Nanobody swaps against a DUF503 domain-containing protein from Gammaproteobacteria

Our target was a DUF503 domain-containing protein from a Gammaproteobacteria bacterium, possibly one domain of a longer chain.

Target sequence: MESSIHVLLLVLDCHIPHAQSLKQKRAVIKSLVDRLRARLNASVAETGFLDEWQRSVIALSLVSNNRRYLQQQIDIVEQLALASSGGMTVSRIEQHWL

The site combined a helix, including D75, E78, Q79 and L82, with a neighboring strand, including V90, S91, R92 and I93. It was therefore acidic and polar along part of the helix, greasy around L82, V90 and I93, and basic at R92. The binder was a nanobody, numbered sequentially along the chain shown rather than by an antibody scheme.

Starting binder: QVQLQESGGGLVQAGGSLRLSCAASGIIIRDAYAAWYRQTPGKQRERIAIIFRYGGIDYVDSVKGRFTISRDDAKNTMYLQMNSLIPEDTAVYYCNLFRFLRSGTDDFWGRGTQVTVSS

In the starting model, Y33 in CDR1 and R53 in CDR2 both met target E78, the tyrosine by a hydrogen bond and the arginine by a salt bridge. F52 and Y54 covered the helix near D75, while F98 and F100 in CDR3 supplied greasy contact. Everything here, structures and binding effects alike, was computed, and nothing was measured at the bench. Each variant was built on the working design, meaning the best one so far.

1. The first variant was Y54T/D106E. Y54, in CDR2, lay against target Q71, I74 and D75, and its backbone hydrogen-bonded to R68 and D75. D106, in CDR3, had no lasting contact with the target. The Y54T/D106E variant was thought to leave this binder less able to bind the target, so the working design stayed put. The model gave no reliable placement for either new residue, so the contacts did not explain the drop or say which swap caused it.

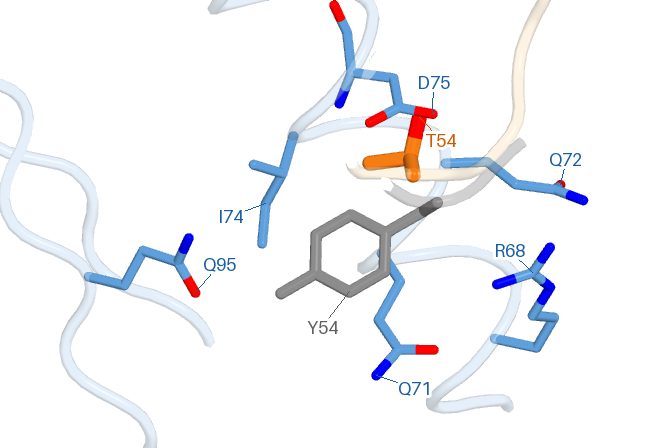
Y54T, with the old side chain in gray, the new one in orange and target residues such as R68, Q71 and D75 in blue; the variant is laid onto the earlier design's pose. Only one of the repeated predictions is pictured each time, with dashes for its possible hydrogen bonds; the text goes by what most predictions agree on, which may be fewer bonds.

2. Next came F52L/F100W/L101Y. F52 touched target D75 and Q79 on the helix, F100 sat among E78, V90, R92 and I93, and L101 made only slight contact with the strand. These swaps within the binding region were predicted to strongly disfavor binding to the target, and we kept the working design. No dependable new contacts emerged. Tryptophan is bulkier than phenylalanine, so crowding at position 100 was one possible reason, though three changes came together.

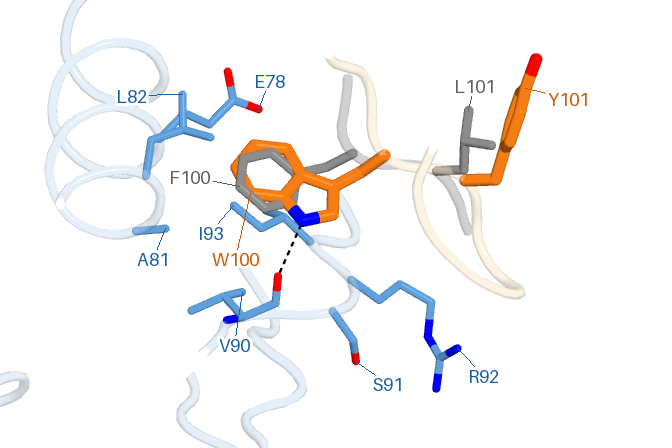
F100W and L101Y, drawn with target residues including E78, V90, R92 and I93.

3. F52I/Y54S/F100Y changed three aromatic positions at once. F52 and Y54 covered the helix around D75, and F100 bridged the helix and strand. In this variant, the modeled interaction with the target was greatly weakened, and the working design stood. The new side chains could not be placed with confidence. Losing aromatic surface at 52 and 54 may have contributed, but the added hydroxyl at 100 could not be ruled out.

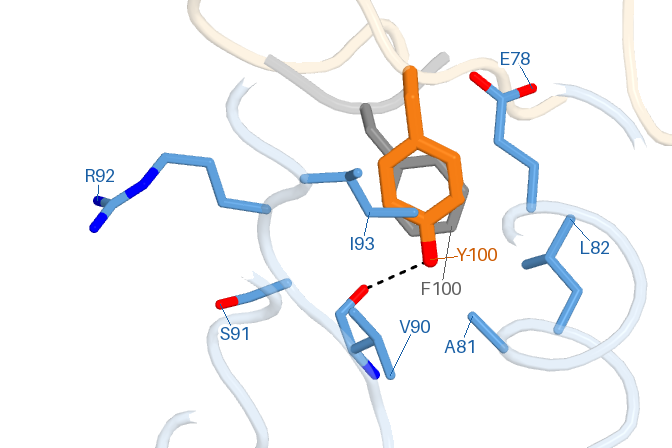
F100Y, drawn with target residues including E78, L82, R92 and I93.

4. The fourth variant, F52H/Y54D, stayed within CDR2. F52 rested on target D75 and Q79; Y54 covered Q71, I74 and D75 and used its backbone to reach R68 and D75. When F52H/Y54D was modeled, the complex with the target was markedly destabilized, leaving the working design unchanged. The new contacts were unresolved, but an aspartate at 54 probably brought negative charge toward the target's own D75.

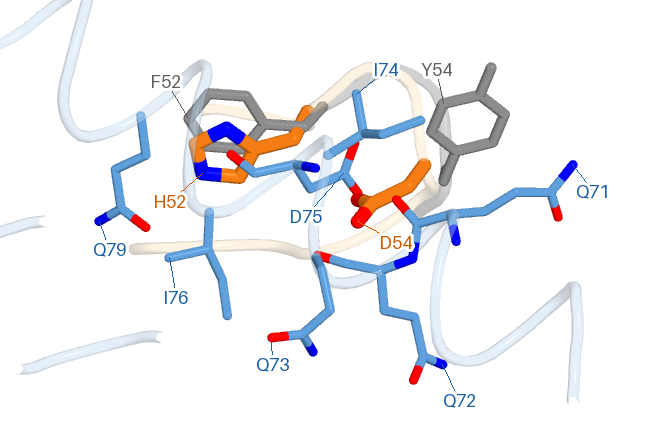
Y54D and F52H, drawn with target residues including Q71, D75 and Q79; the variant is laid onto the earlier design's pose.

5. R53H/R102W replaced two arginines. R53 formed the salt bridge with target E78, while R102, in CDR3, reached R92 through its backbone. This variant was thought to leave the binder far less able to bind the target, and it was set aside. Neither replacement had a trustworthy position. Histidine is usually mostly uncharged at neutral pH, so a weaker partner for E78 was a plausible part of the loss.

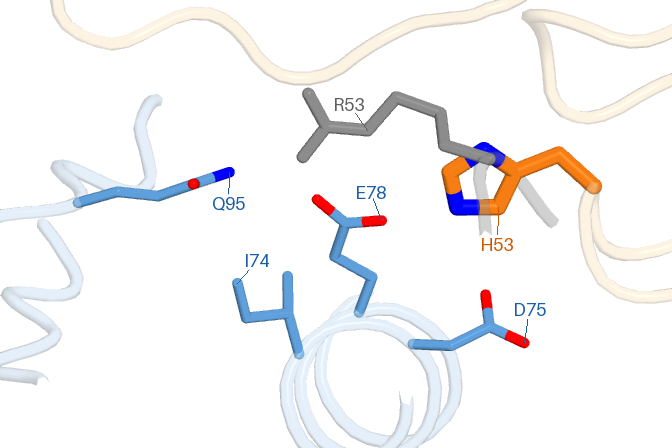
R53H, drawn with target residues I74, D75, E78 and Q95.

6. Y33K was a single swap, so its result belonged to that position alone. Y33 both hydrogen-bonded to target E78 and lay against it. Y33K within the binding region was predicted to disfavor binding to the target, and the working design remained. On paper a lysine might pair with E78, but the model did not settle on such a contact. The loss of the aromatic ring may have cost more than the charge returned.

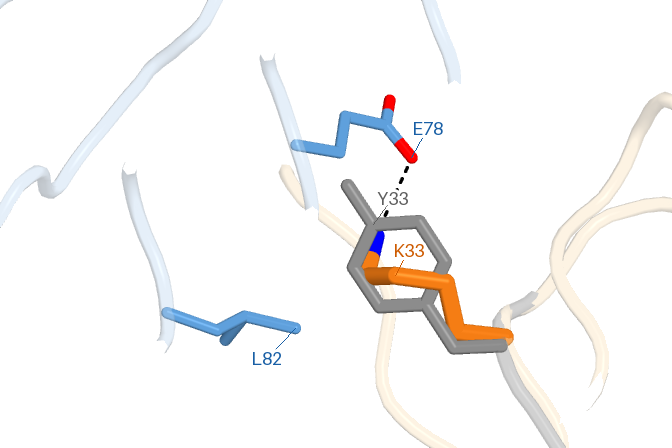
Y33K, drawn with target residues E78 and L82.

7. G56K/R102D paired CDR2 with CDR3. The backbone of G56 hydrogen-bonded to target D75, and that of R102 to R92. In the G56K/R102D variant, the predicted interaction with the target was weakened, so neither swap was carried forward. The new contacts were too uncertain to interpret. Opposite charges near D75 and R92 were evidently not enough, and we could not separate the two effects.

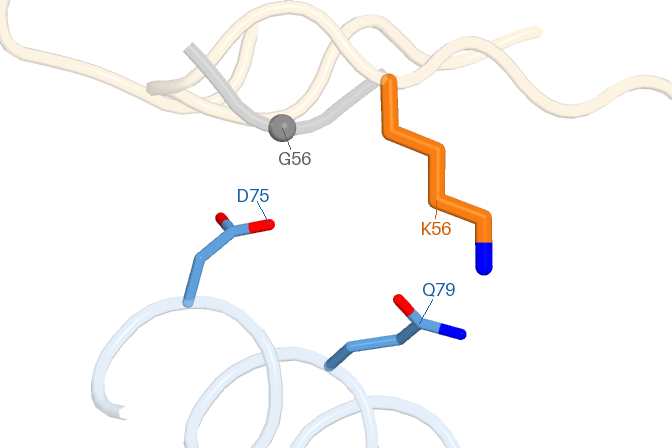
G56K, drawn with target residues D75 and Q79.

8. I50T/F52I/R53G altered three CDR2 residues. I50 just grazed target L82, F52 covered D75 and Q79, and R53 held the E78 salt bridge. When the three were modeled together, the complex with the target was heavily destabilized, and we stayed with the working design. No new contact could be assigned reliably. Glycine has no side chain to replace arginine's charge, which probably accounted for some of the loss.

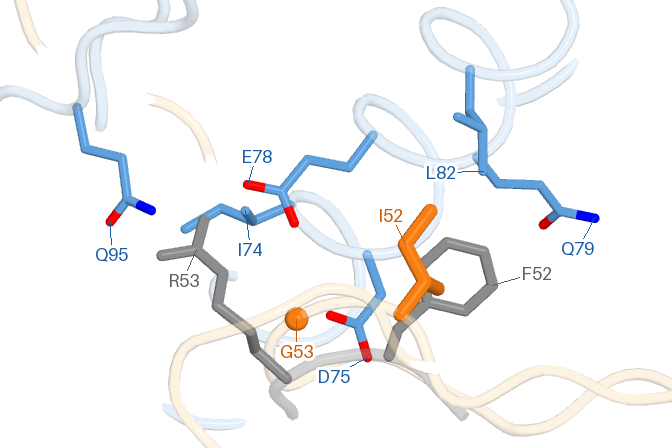
F52I and R53G, drawn with target residues including D75, E78, Q79 and L82; the variant is laid onto the earlier design's pose.

9. Y33H/Y54T/S103R touched three loops. Y33 met target E78, Y54 covered the helix near D75, and S103 came only lightly against R92. This variant was thought to leave the binder far better able to bind the target, and it became the working design. The modeled pose shifted. H33 kept the E78 hydrogen bond and now touched L82; T54 hydrogen-bonded to Q79 and rested on D75; R103 hydrogen-bonded to H96. Elsewhere, R53 added a salt bridge with D75, and R47 hydrogen-bonded to the backbone of L82. The backbone bonds from G55 and G56 to D75 disappeared, as did F52's contact with D75. The extra polar and charged contacts may explain the gain, but credit belonged to the trio.

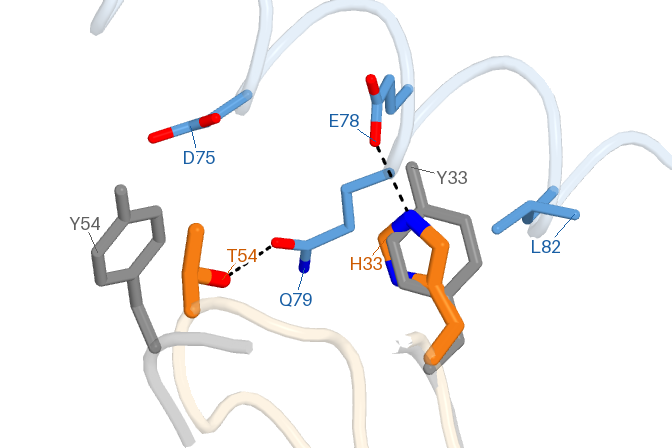
Y33H and Y54T, drawn with target residues D75, E78, Q79 and L82; the old binder is laid onto the new pose.

10. From that new base came R53Y/R103P. R53 now bridged to both target D75 and E78, and R103 hydrogen-bonded to H96. Together, R53Y/R103P within the binding region were predicted to strongly disfavor binding to the target, so both arginines stayed. The replacements had no reliable placement. Neither tyrosine nor proline carries a positive charge, so the lost salt bridges at 53 were a likely factor.

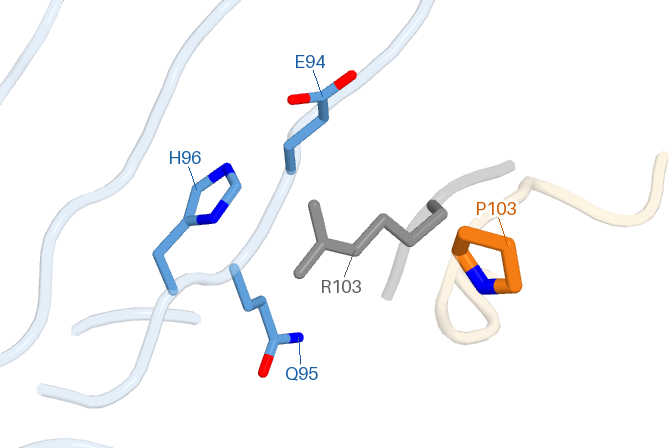
R103P, drawn with target residues E94, Q95 and H96; the variant is laid onto the earlier design's pose.

11. R102E/D106E changed two CDR3 residues. R102 touched target Q95 and shared a backbone-to-backbone hydrogen bond with it, but also sat near R67, another positive charge. D106 had no lasting target contact. In the R102E/D106E variant, the predicted interaction with the target was strengthened, and both swaps were carried forward. E102 kept its contacts with Q95, E106 still made none that lasted, and F52 gained contact with A83. Relief of the repulsion near R67 was the likeliest reason, though the swaps were not tested apart.

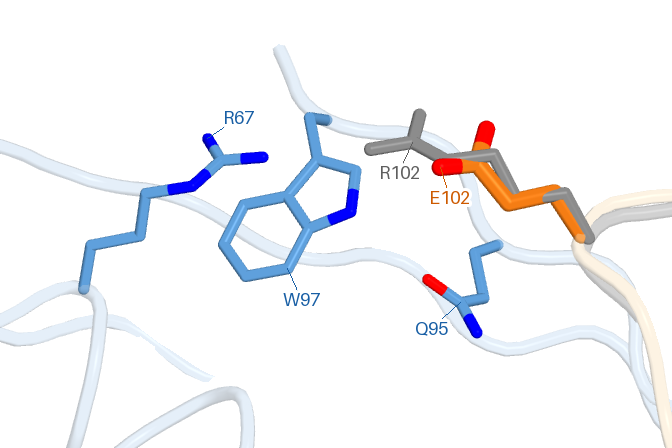
R102E, drawn with target residues R67, Q95 and W97.

12. F98L was another single swap. F98 lay against target L82. When F98L was modeled, the complex with the target was stabilized, and leucine joined the working design. L98 still touched L82, while Q44 gained a hydrogen bond to H18 and T105 gained one to the backbone of S91; F52 let go of A83. A smaller greasy side chain evidently still suited L82, and the new polar contacts may have helped.

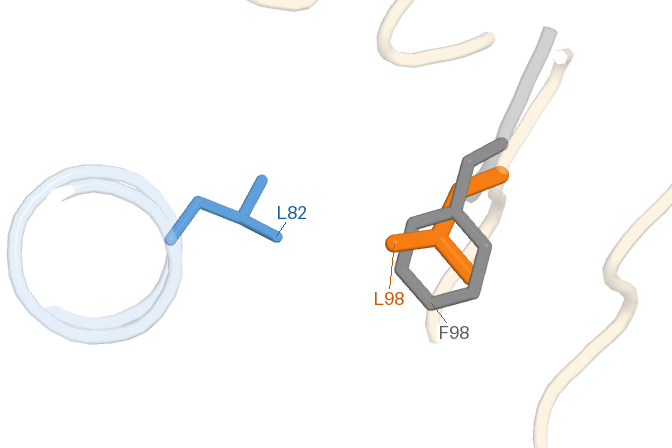
F98L, drawn with target residue L82.

13. H33Y/F100G/L101I put tyrosine back at 33. H33 hydrogen-bonded to target E78 and touched L82; F100 covered E78, L82, R92 and I93; L101 made slight contact with I93. This variant was thought to leave the binder far less able to bind the target, and the working design held. No new contacts could be trusted. F100G removed an entire aromatic side chain from a greasy patch, probably a substantial part of the loss.

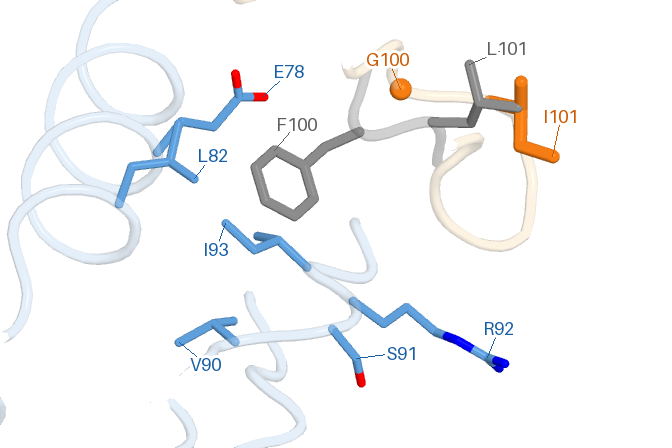
F100G and L101I, drawn with target residues including E78, L82, R92 and I93; the variant is laid onto the earlier design's pose.

14. F52L/F100H/T105R spanned CDR2 and CDR3. F52 rested on target Q79 and L82, F100 filled the patch between helix and strand, and T105 hydrogen-bonded to the backbone of S91. These swaps within the binding region were predicted to strongly disfavor binding to the target, and none was kept. The replacements were not placed confidently. Histidine is more polar than phenylalanine, a poorer match for L82 and I93, though the other swaps may have contributed.

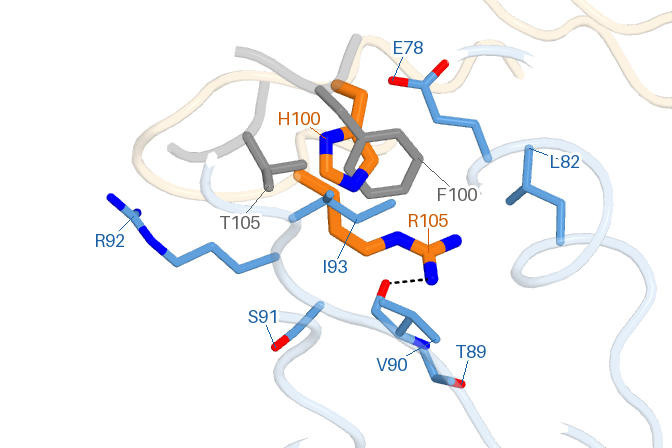
F100H and T105R, drawn with target residues including E78, L82, S91 and R92.

15. I50T/F100K/T105S followed. I50 grazed target L82, F100 held the same patch, and T105 bonded to the S91 backbone. In this variant, the modeled interaction with the target was greatly weakened, and the working design was retained. The new contacts stayed unresolved. A charged lysine at 100 probably fitted poorly beside L82 and I93, and close to the positive R92.

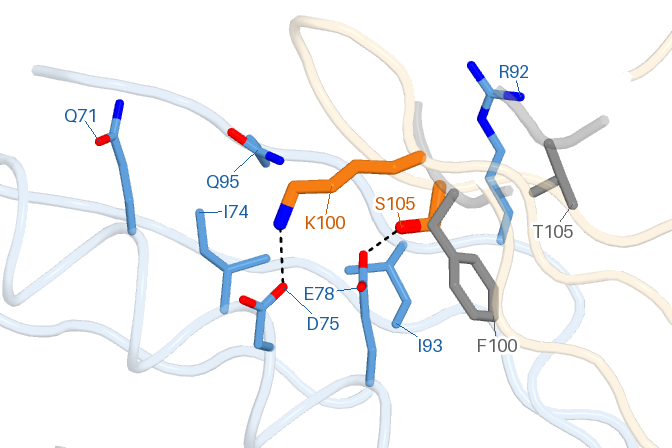
F100K and T105S, drawn with target residues including E78, R92, I93 and Q95.

16. R53G/R103E removed two positive charges. R53 bridged to target D75 and E78; R103 touched E94 and H96, and hydrogen-bonded to H96 and the backbone of Q95. When R53G/R103E was modeled, the complex with the target was severely destabilized, so the arginines remained. Neither new residue kept a lasting target contact. Glycine could not replace the salt bridges, and glutamate probably suffered from the like charge of E94.

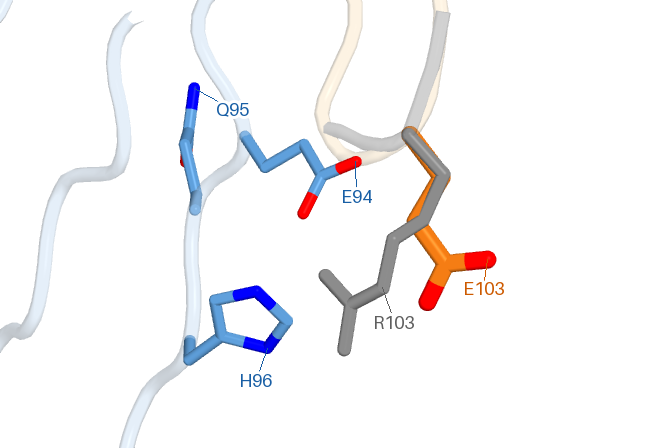
R103E, drawn with target residues E94, Q95 and H96.

17. H33N/R103T changed CDR1 and CDR3. H33 met target E78 and L82, and R103 made its contacts with E94, Q95 and H96. The H33N/R103T variant was thought to leave this binder far less able to bind the target, and the working design was unchanged. The replacements could not be placed reliably. Threonine is shorter than arginine and uncharged, so lost reach at 103 was a reasonable suspect, with H33N possibly adding to it.

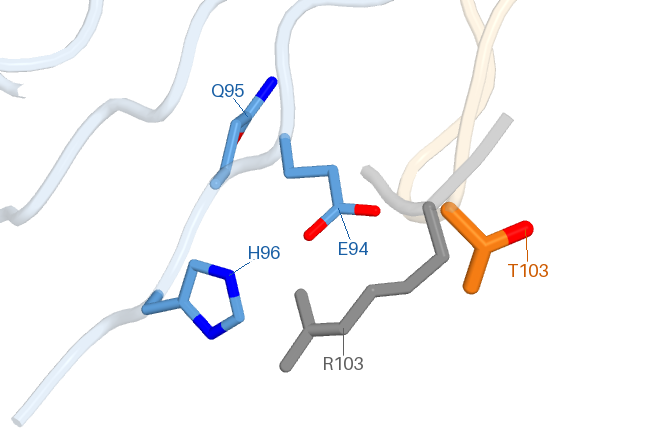
R103T, drawn with target residues E94, Q95 and H96; the variant is laid onto the earlier design's pose.

That left the design from the F98L swap as the overall best, predicted to bind far better than the start. It carried Y33H, Y54T, F98L, R102E, S103R and D106E.

Final binder: QVQLQESGGGLVQAGGSLRLSCAASGIIIRDAHAAWYRQTPGKQRERIAIIFRTGGIDYVDSVKGRFTISRDDAKNTMYLQMNSLIPEDTAVYYCNLLRFLERGTEDFWGRGTQVTVSS

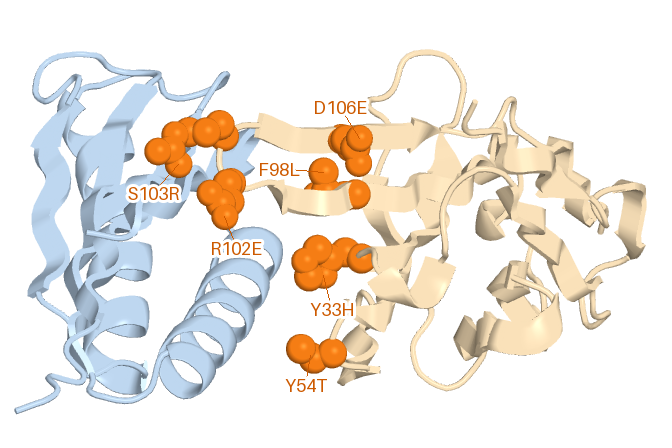
The whole final complex, with the target in pale blue, the binder in pale orange and the side chains that differ from the start as orange spheres.

So what did this target want from a binder? Along the helix, the predictions favored an arginine at 53, facing the acidic D75 and E78. Histidine, glycine and tyrosine there all appeared in far weaker variants, though always with other swaps. Position 33 favored a side chain that could hydrogen-bond to E78 and also touch L82. Histidine did both in the final model; lysine alone did worse than the original tyrosine.

Between helix and strand, the predictions favored greasy side chains: phenylalanine at 100, and leucine at 98, the one gain a single swap isolated. Every replacement tried at 100, whether larger, smaller, more polar or charged, came in a losing combination. F52 showed the same pattern, with leucine, isoleucine and histidine all losing in company.

At the strand's far end, arginine at 103 was favored beside E94, Q95 and H96, while proline, glutamate and threonine fell in losing pairs. Glutamate at 102 seemed to suit the neighborhood of R67, although aspartate had lost there earlier, alongside G56K and in the older pose. Threonine at 105 was worth keeping for its bond to S91.

Position 54 carried a caution. Threonine lost in the first pose and won in the shifted one, so its value seemed to depend on its companions. Overall, the predictions advised keeping positive charge toward D75 and E78, keeping the L82 and I93 patch greasy, and avoiding negative charge near D75 or E94 and positive charge near R67.